# Refining a minibinder against a Rhodococcus DUF3263 protein

The target is a DUF3263 domain-containing protein from Rhodococcus, possibly just one domain of it. The surface covered by the binder is made of helical segments and an adjoining loop, where acidic side chains lie among leucine, proline and aromatic residues. The binder has 94 residues and meets this surface with three helices.

Target sequence: MTKDELAMLDFAVKWAPFGGGDEHILPEFGVFPAVFYRRLQRLLTRHPSVNDSVRRRLDELCTVKLTPARPDRRRSHSRVPTMH

Starting binder: GRLRHSSAREEVRALLRLLDDNFDRQSDRFYRFVKREQRKHARVHREYMEVMASGDASSEERRRAERRKYRILLEQYARALEILLEDEAARAAA

Co-folded model of the target and the binder:
Amino acid sequence: MTKDELAMLDFAVKWAPFGGGDEHILPEFGVFPAVFYRRLQRLLTRHPSVNDSVRRRLDELCTVKLTPARPDRRRSHSRVPTMH
Amino acid sequence: GRLRHSSAREEVRALLRLLDDNFDRQSDRFYRFVKREQRKHARVHREYMEVMASGDASSEERRRAERRKYRILLEQYARALEILLEDEAARAAA
Repeated sequence: MTKDELAMLDFAVKWAPFGGGDEHILPEFGVFPAVFYRRLQRLLTRHPSVNDSVRRRLDELCTVKLTPARPDRRRSHSRVPTMH
Repeated sequence: GRLRHSSAREEVRALLRLLDDNFDRQSDRFYRFVKREQRKHARVHREYMEVMASGDASSEERRRAERRKYRILLEQYARALEILLEDEAARAAA
């Protein structure tokens, strides 16, 4: 497990009891929360040796955070303007 | 005003949801802003995280660290949203 992966895991474990540290992800990692949680989800898949209770907690957190809120809204100006 | 002392946190989280919904439209300008802000405020961010993790920090120390950090976060996320909206408007005009 790389140093960057350990930092992500430690951050997620620390903030999971508070519903995640989403507002601090940008200053800590330079990415937005959706990118962080996708990377965290992949990290958990790549490292099956992660403690099972930690894995369950973080998998649940990633699922909550990656559930789409509504990417298509703003009607004539969806989040992907080229689609309209 | 202390009636809305948690409102900065709520505003940051609302802006964050808007930004997260649009994250796949990163321009070079937006990316450079994000990286610059990360570097510019790295020390303040680390000090905040240390205070929040400390068992010895007083309630007043925690509140002071929170106010300082959340003022910065609000400014950062408000500016990031402006950049996204400007980039969206520029793309729509093309």

All structures and outcomes here come from computational prediction, and real binding may differ. Each trial makes one or more substitutions in the binder and is compared with the working design, the best one so far.

## Trial 1: Y77E

Binder Y77, on helix 3, hydrogen bonds to the backbone of target E23 and rests against target L26. Replacing it with glutamate is computed to be unfavorable. The variant has no reliable placement on the target. Glutamate probably lacks both the ring needed for packing and a donor for the backbone bond, and it brings negative charge to an acidic patch.

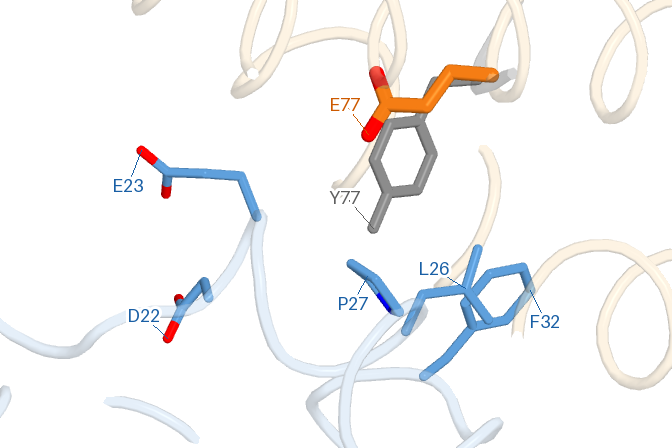
Y77E overlaid on the earlier pose near target E23 and L26, with the old side chain gray, the new one orange and target residues blue. The close-ups each come from a single predicted structure, whose polar contacts are dashed; the discussion ignores those that don't recur across predictions.

## Trial 2: R36A and Q76Y

Neither binder R36, on helix 2, nor Q76, on helix 3, makes a lasting contact with the target. With alanine and tyrosine in their places, the modelled interface improves greatly, and this becomes the working design.

A36 stays off the target, while Y76 lies against target L26 and P27. The binder shifts, bringing its V12, H41 and K69 against target E23, P27 and H24, respectively. An aromatic ring covering leucine and proline is a plausible source of the gain, though neither substitution is tested alone.

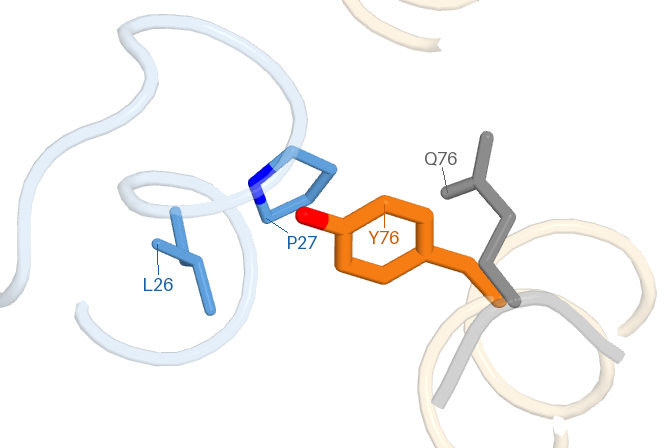
Q76Y beside target L26 and P27, with the old binder overlaid on the new pose.

## Trial 3: Q38R

Binder Q38, on helix 2, only grazes the target from P27 to G30. With arginine here, computed binding goes down. R38 hydrogen bonds to the backbone of target E28, but binder F30, V34 and H45 lose their packing on target F32, G30 and E28, respectively. In this setting, the new bond apparently does not repay those losses.

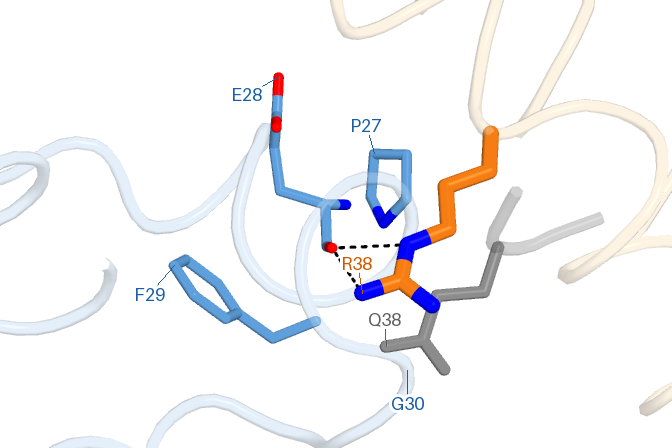
Q38R beside target P27, E28, F29 and G30.

## Trial 4: L16Q

Binder L16, on helix 1, sits against target D22 and P33. Glutamine is predicted to be tolerated, with no clear gain, so the working design keeps leucine. Q16 contacts target D22 and E23, while binder Y77 loses touch with target L26. The position borders both polar and nonpolar surface, which may be why either side chain serves.

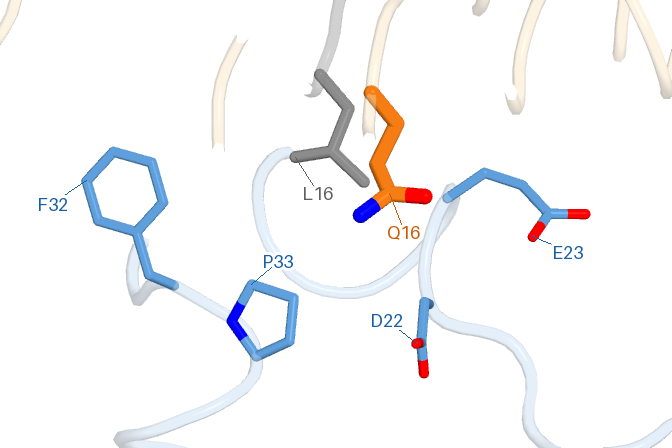
L16Q among target D22, E23, F32 and P33.

## Trial 5: L16Q and D20R

L16Q now comes with a substitution one turn along helix 1, where binder D20 touches target F32. The pair gives a poorer predicted binder and is dropped.

Q16 hydrogen bonds to the backbone of target D22, and R20 still touches target F32. Binder H45 gains a hydrogen bond to target W15, while binder Y70 loses one to target H24. Since L16Q alone is neutral, the charge reversal at 20 is the likelier cause, though the contacts do not show why.

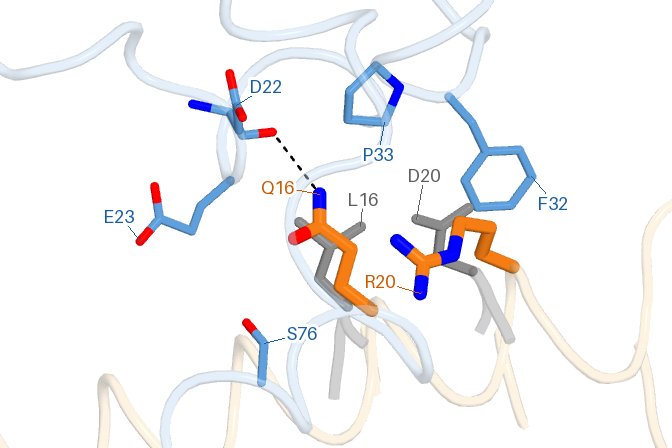
L16Q and D20R near target D22, E23, F32 and P33.

## Trial 6: L19Y

Binder L19, on helix 1, packs against target F32. The modelled interface deteriorates when it becomes tyrosine. Y19 still reaches F32, but the binder moves, losing the bond from its Y70 to target H24 and placing its R13 near the like charge of target K65. Leucine may simply fit this spot better than a larger side chain with a polar tip.

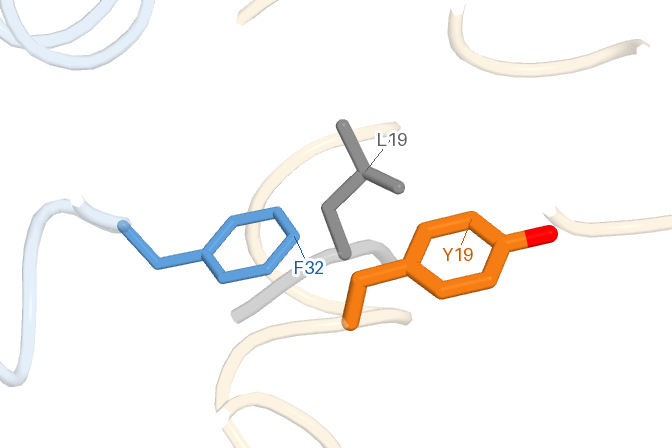
L19Y beside target F32, with the old binder overlaid on the new pose.

## Trial 7: F30M

Binder F30, on helix 2, also leans on target F32. Methionine in its place is predicted to be damaging. M30 has no persistent target contact, and binder Y77 lets go of target P27, although binder D20 gains contacts with target P33 and A34. A flexible chain is probably a weak replacement for ring against ring.

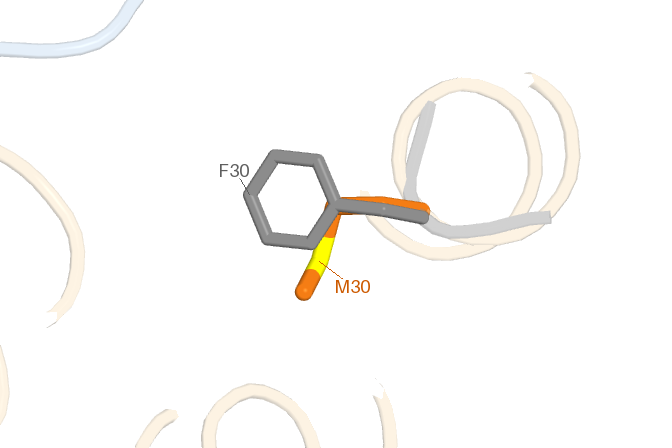
F30M, with the old binder overlaid on the new pose and no target residue near enough to draw.

## Trial 8: L73N

Binder L73, on helix 3, lies against target P27. Computed binding goes down sharply with asparagine, and no dependable complex emerges. A short polar amide likely cannot provide the close nonpolar fit of leucine, and it is also less suited to a helix.

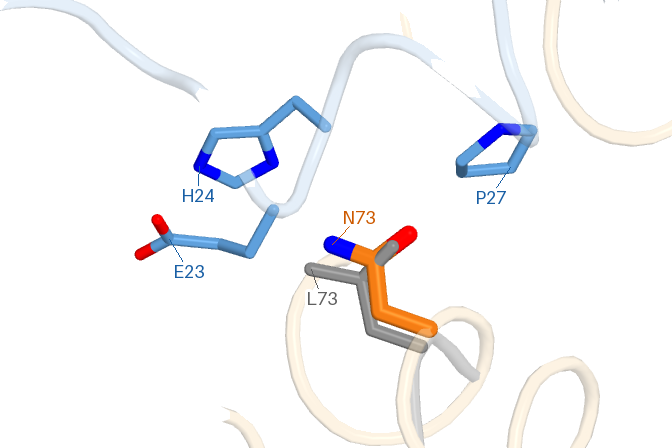
L73N overlaid on the earlier pose near target E23, H24 and P27.

## Trial 9: S6E, Q38R and A42S

Binder S6, on helix 1, and A42, on helix 2, have no regular target contact, while Q38 brushes target P27 to G30. Together, the three substitutions are computed to be favorable, and all enter the working design.

E6 remains away from the target. R38 bonds to the backbone of target E28, and S42 also hydrogen bonds to E28. The packing lost in trial 3 is lost again, but now the binder shifts so that its M49 and M52 reach target F18. Because Q38R alone is unfavorable, the gain seems to need at least one of its companions, perhaps the serine.

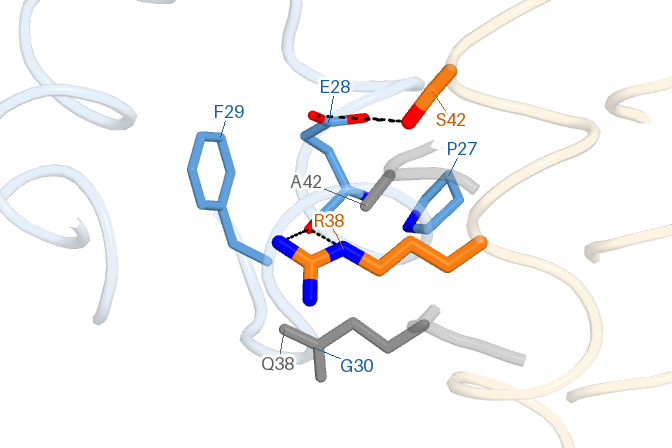
Q38R and A42S near target P27, E28, F29 and G30.

## Trial 10: Y31W

Binder Y31, on helix 2, makes only glancing contact with target G30. The tryptophan variant is a better predicted binder and is carried forward.

W31 packs against target L26 and F32. Binder L16 and F23 also settle onto F32, while binder F30, Y76 and Y77 give up target L26. The broader indole ring probably spans two hydrophobic side chains that tyrosine does not reach.

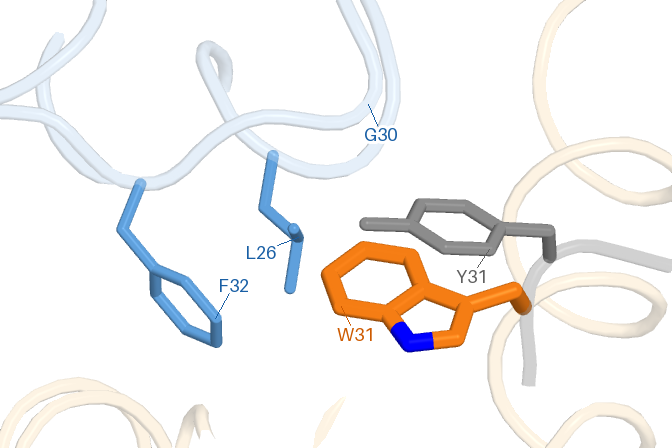
Y31W near target L26, G30 and F32.

## Trial 11: W31D, R38P and M49E

All three positions lie on helix 2. Binder W31 covers target L26 and F32, R38 holds target E28, and M49 rests on target K14, W15 and F18. The combination is predicted to be severely damaging, leaving no trustworthy binding pose.

Each substitution could contribute. Aspartate and glutamate put charges against largely hydrophobic surfaces, while proline removes a hydrogen-bonding side chain and tends to break helices.

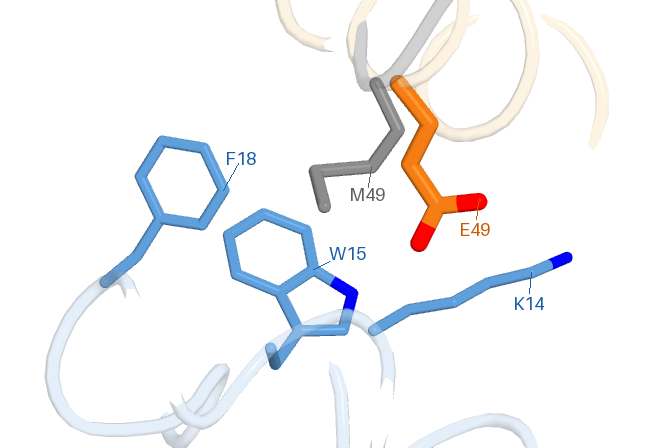
M49E overlaid on the earlier pose near target K14, W15 and F18.

## Trial 12: L19K and Y76L

Binder L19 touches target F32, and binder Y76 touches target P27. With lysine and leucine, the modelled interface deteriorates badly.

L76 still covers target P27 and reaches target L26, but the binder shifts and K19 leaves F32 for target A34 and L66. Binder R13 loses its salt bridge to target E23. As with L19Y, replacing leucine 19 accompanies a displaced binder, though Y76L may share the responsibility.

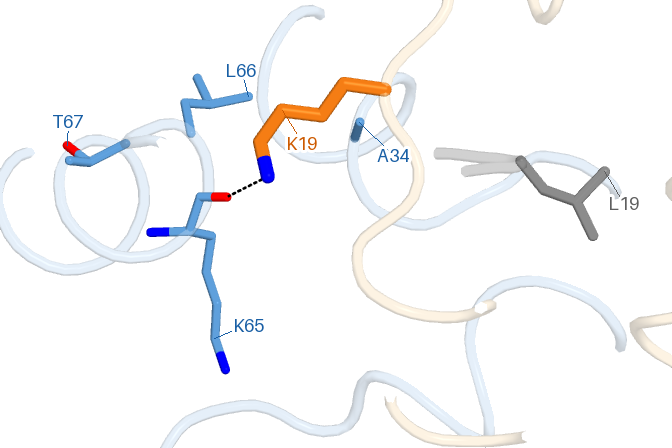
L19K near target A34, K65 and L66, with the old binder overlaid on the new pose.

## Trial 13: F30E, R38Q and Y77R

Binder F30 now only skims target L26 and F32. Binder R38 and Y77 bond to the backbones of target E28 and E23, respectively. This set is computed to be strongly unfavorable, and the binder's position becomes uncertain.

The effects cannot be separated, but replacing either aromatic residue was already costly on its own. Arginine at 77 might seem suited to an acidic patch, yet the results suggest that tyrosine's shape matters more than charge.

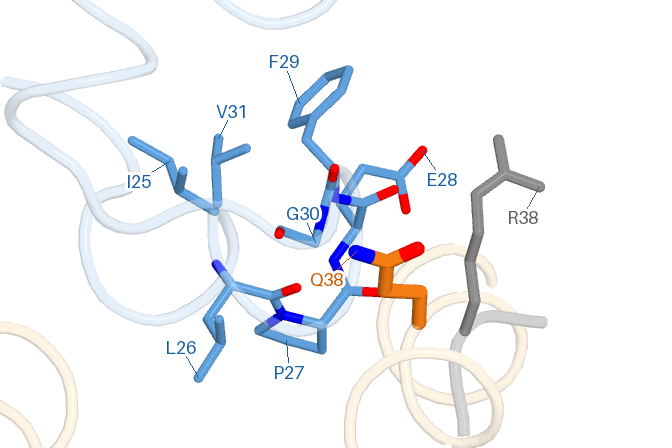
R38Q overlaid on the earlier pose near target P27, E28, F29 and G30.

## Trial 14: Q26L

Binder Q26, in the loop between helices 1 and 2, has no sustained contact with the target. Leucine here is predicted to be advantageous and joins the working design.

Binder L26 packs against target F32, probably extending the hydrophobic cover around that ring. Target R79 also comes into play, forming a salt bridge with binder D20 and lying against binder F23.

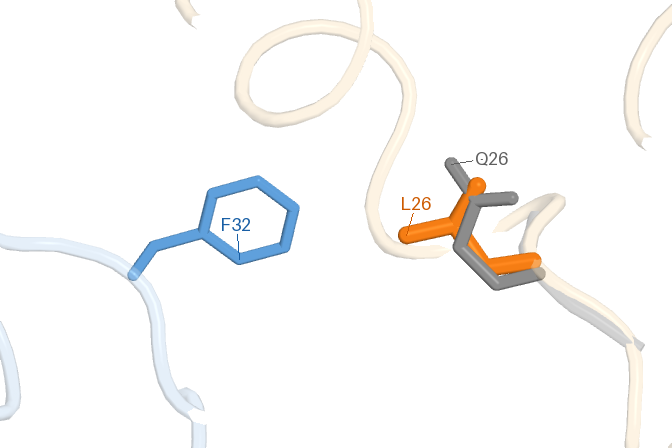
Q26L beside target F32, with the old binder overlaid on the new pose.

## Trial 15: R13N, F23Y and R46Q

On helix 1, binder R13 forms a salt bridge with target E23, and binder F23 contacts target F32 and R79. Binder R46, on helix 2, has no steady partner on the target. Computed binding is essentially unchanged by the three substitutions, so they are not kept.

N13 hardly reaches target E23, but binder K69 takes over the salt bridge, which may offset the loss. Y23 keeps the old contacts and adds target P81, while Q46 stays clear of the target.

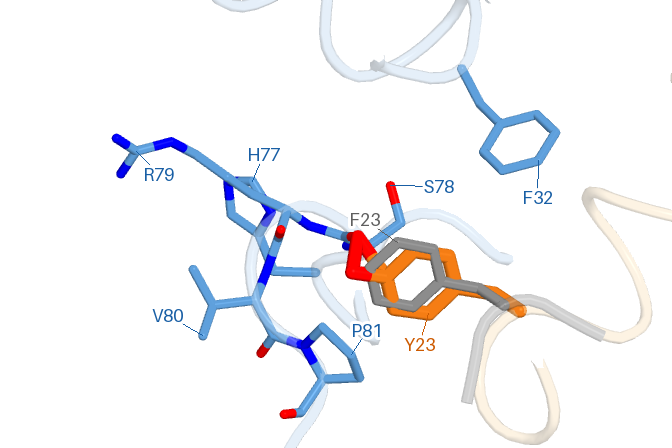
F23Y near target F32, R79 and P81.

## Trial 16: H45F

Binder H45, on helix 2, nestles among target F11, W15, H24 and E28, and hydrogen bonds to E28. Phenylalanine makes a poorer predicted binder. F45 touches target H24, P27 and E28, but no longer F11 or W15, and its ring cannot make the hydrogen bond. This site seems to suit a ring with polar atoms.

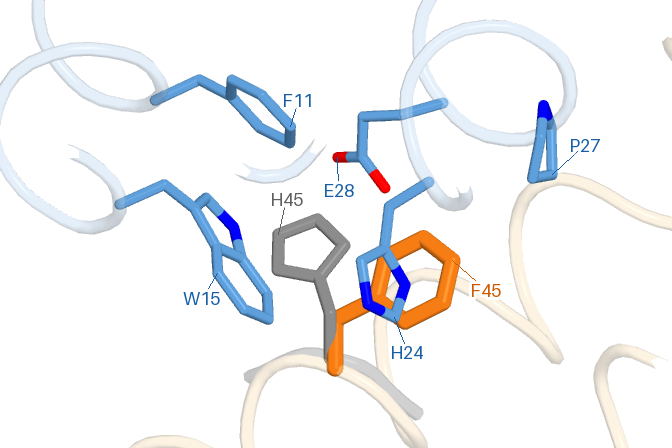
H45F among target F11, W15, H24, P27 and E28.

## Trial 17: Y70Q and L73Y

On helix 3, binder Y70 hydrogen bonds to target E23 and packs against it, while binder L73 contacts target E23 and H24. Computed binding goes down steeply with this pair.

Q70 falls out of contact, and Y73 lies on target H24 and P27, away from E23. Binder H45 trades its bond to target E28 for one to target W15. Glutamine may be too short and tyrosine too bulky, although their effects are not separated.

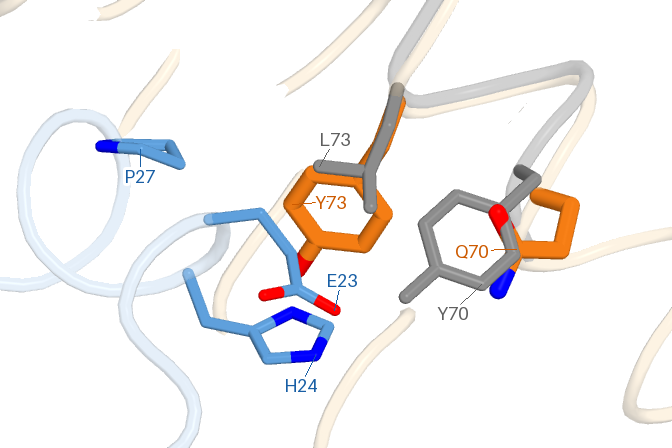
Y70Q and L73Y near target E23, H24 and P27.

## The final design

The best design is the one from trial 14, carrying S6E, Q26L, Y31W, R36A, Q38R, A42S and Q76Y. It is a far better predicted binder than the start, and its interface is modelled with confidence.

Final binder: GRLRHESAREEVRALLRLLDDNFDRLSDRFWRFVKAERRKHSRVHREYMEVMASGDASSEERRRAERRKYRILLEYYARALEILLEDEAARAAA

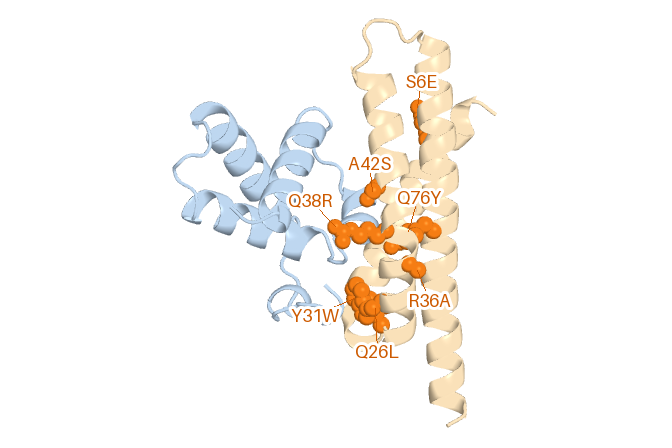
The final complex, with the target pale blue, the binder pale orange and the side chains that differ from the start as orange spheres.

## What this target wants from a binder

The predictions favor hydrophobic cover around target F32, with leucine at binder positions 19 and 26 and tryptophan at 31, supported by L16 and F23. Binder F30 is best left aromatic, although its direct contact fades. Target P27 is covered by binder H41 and Y76, and the aromatic patch at target W15 and F18 by binder Y48, M49 and M52.

At the acidic residues, the predictions favor well-placed hydrogen bond donors. Binder Y70 and Y77 hold target E23, with L73 packed alongside and a salt bridge from R13 or K69. Binder R38, S42 and H45 hold target E28, though R38 appears only as part of a favorable combination. Acidic binder D20 and D21 pair with target R79 and R74.

The changes to avoid, by these predictions, are charged or small polar replacements for the packed hydrophobic residues, added bulk at binder 19 and probably 73, and a purely nonpolar ring at 45. Arginine at 20 and proline within helix 2 are also suspect. Binder position 16 offers more freedom, accepting glutamine as well as leucine.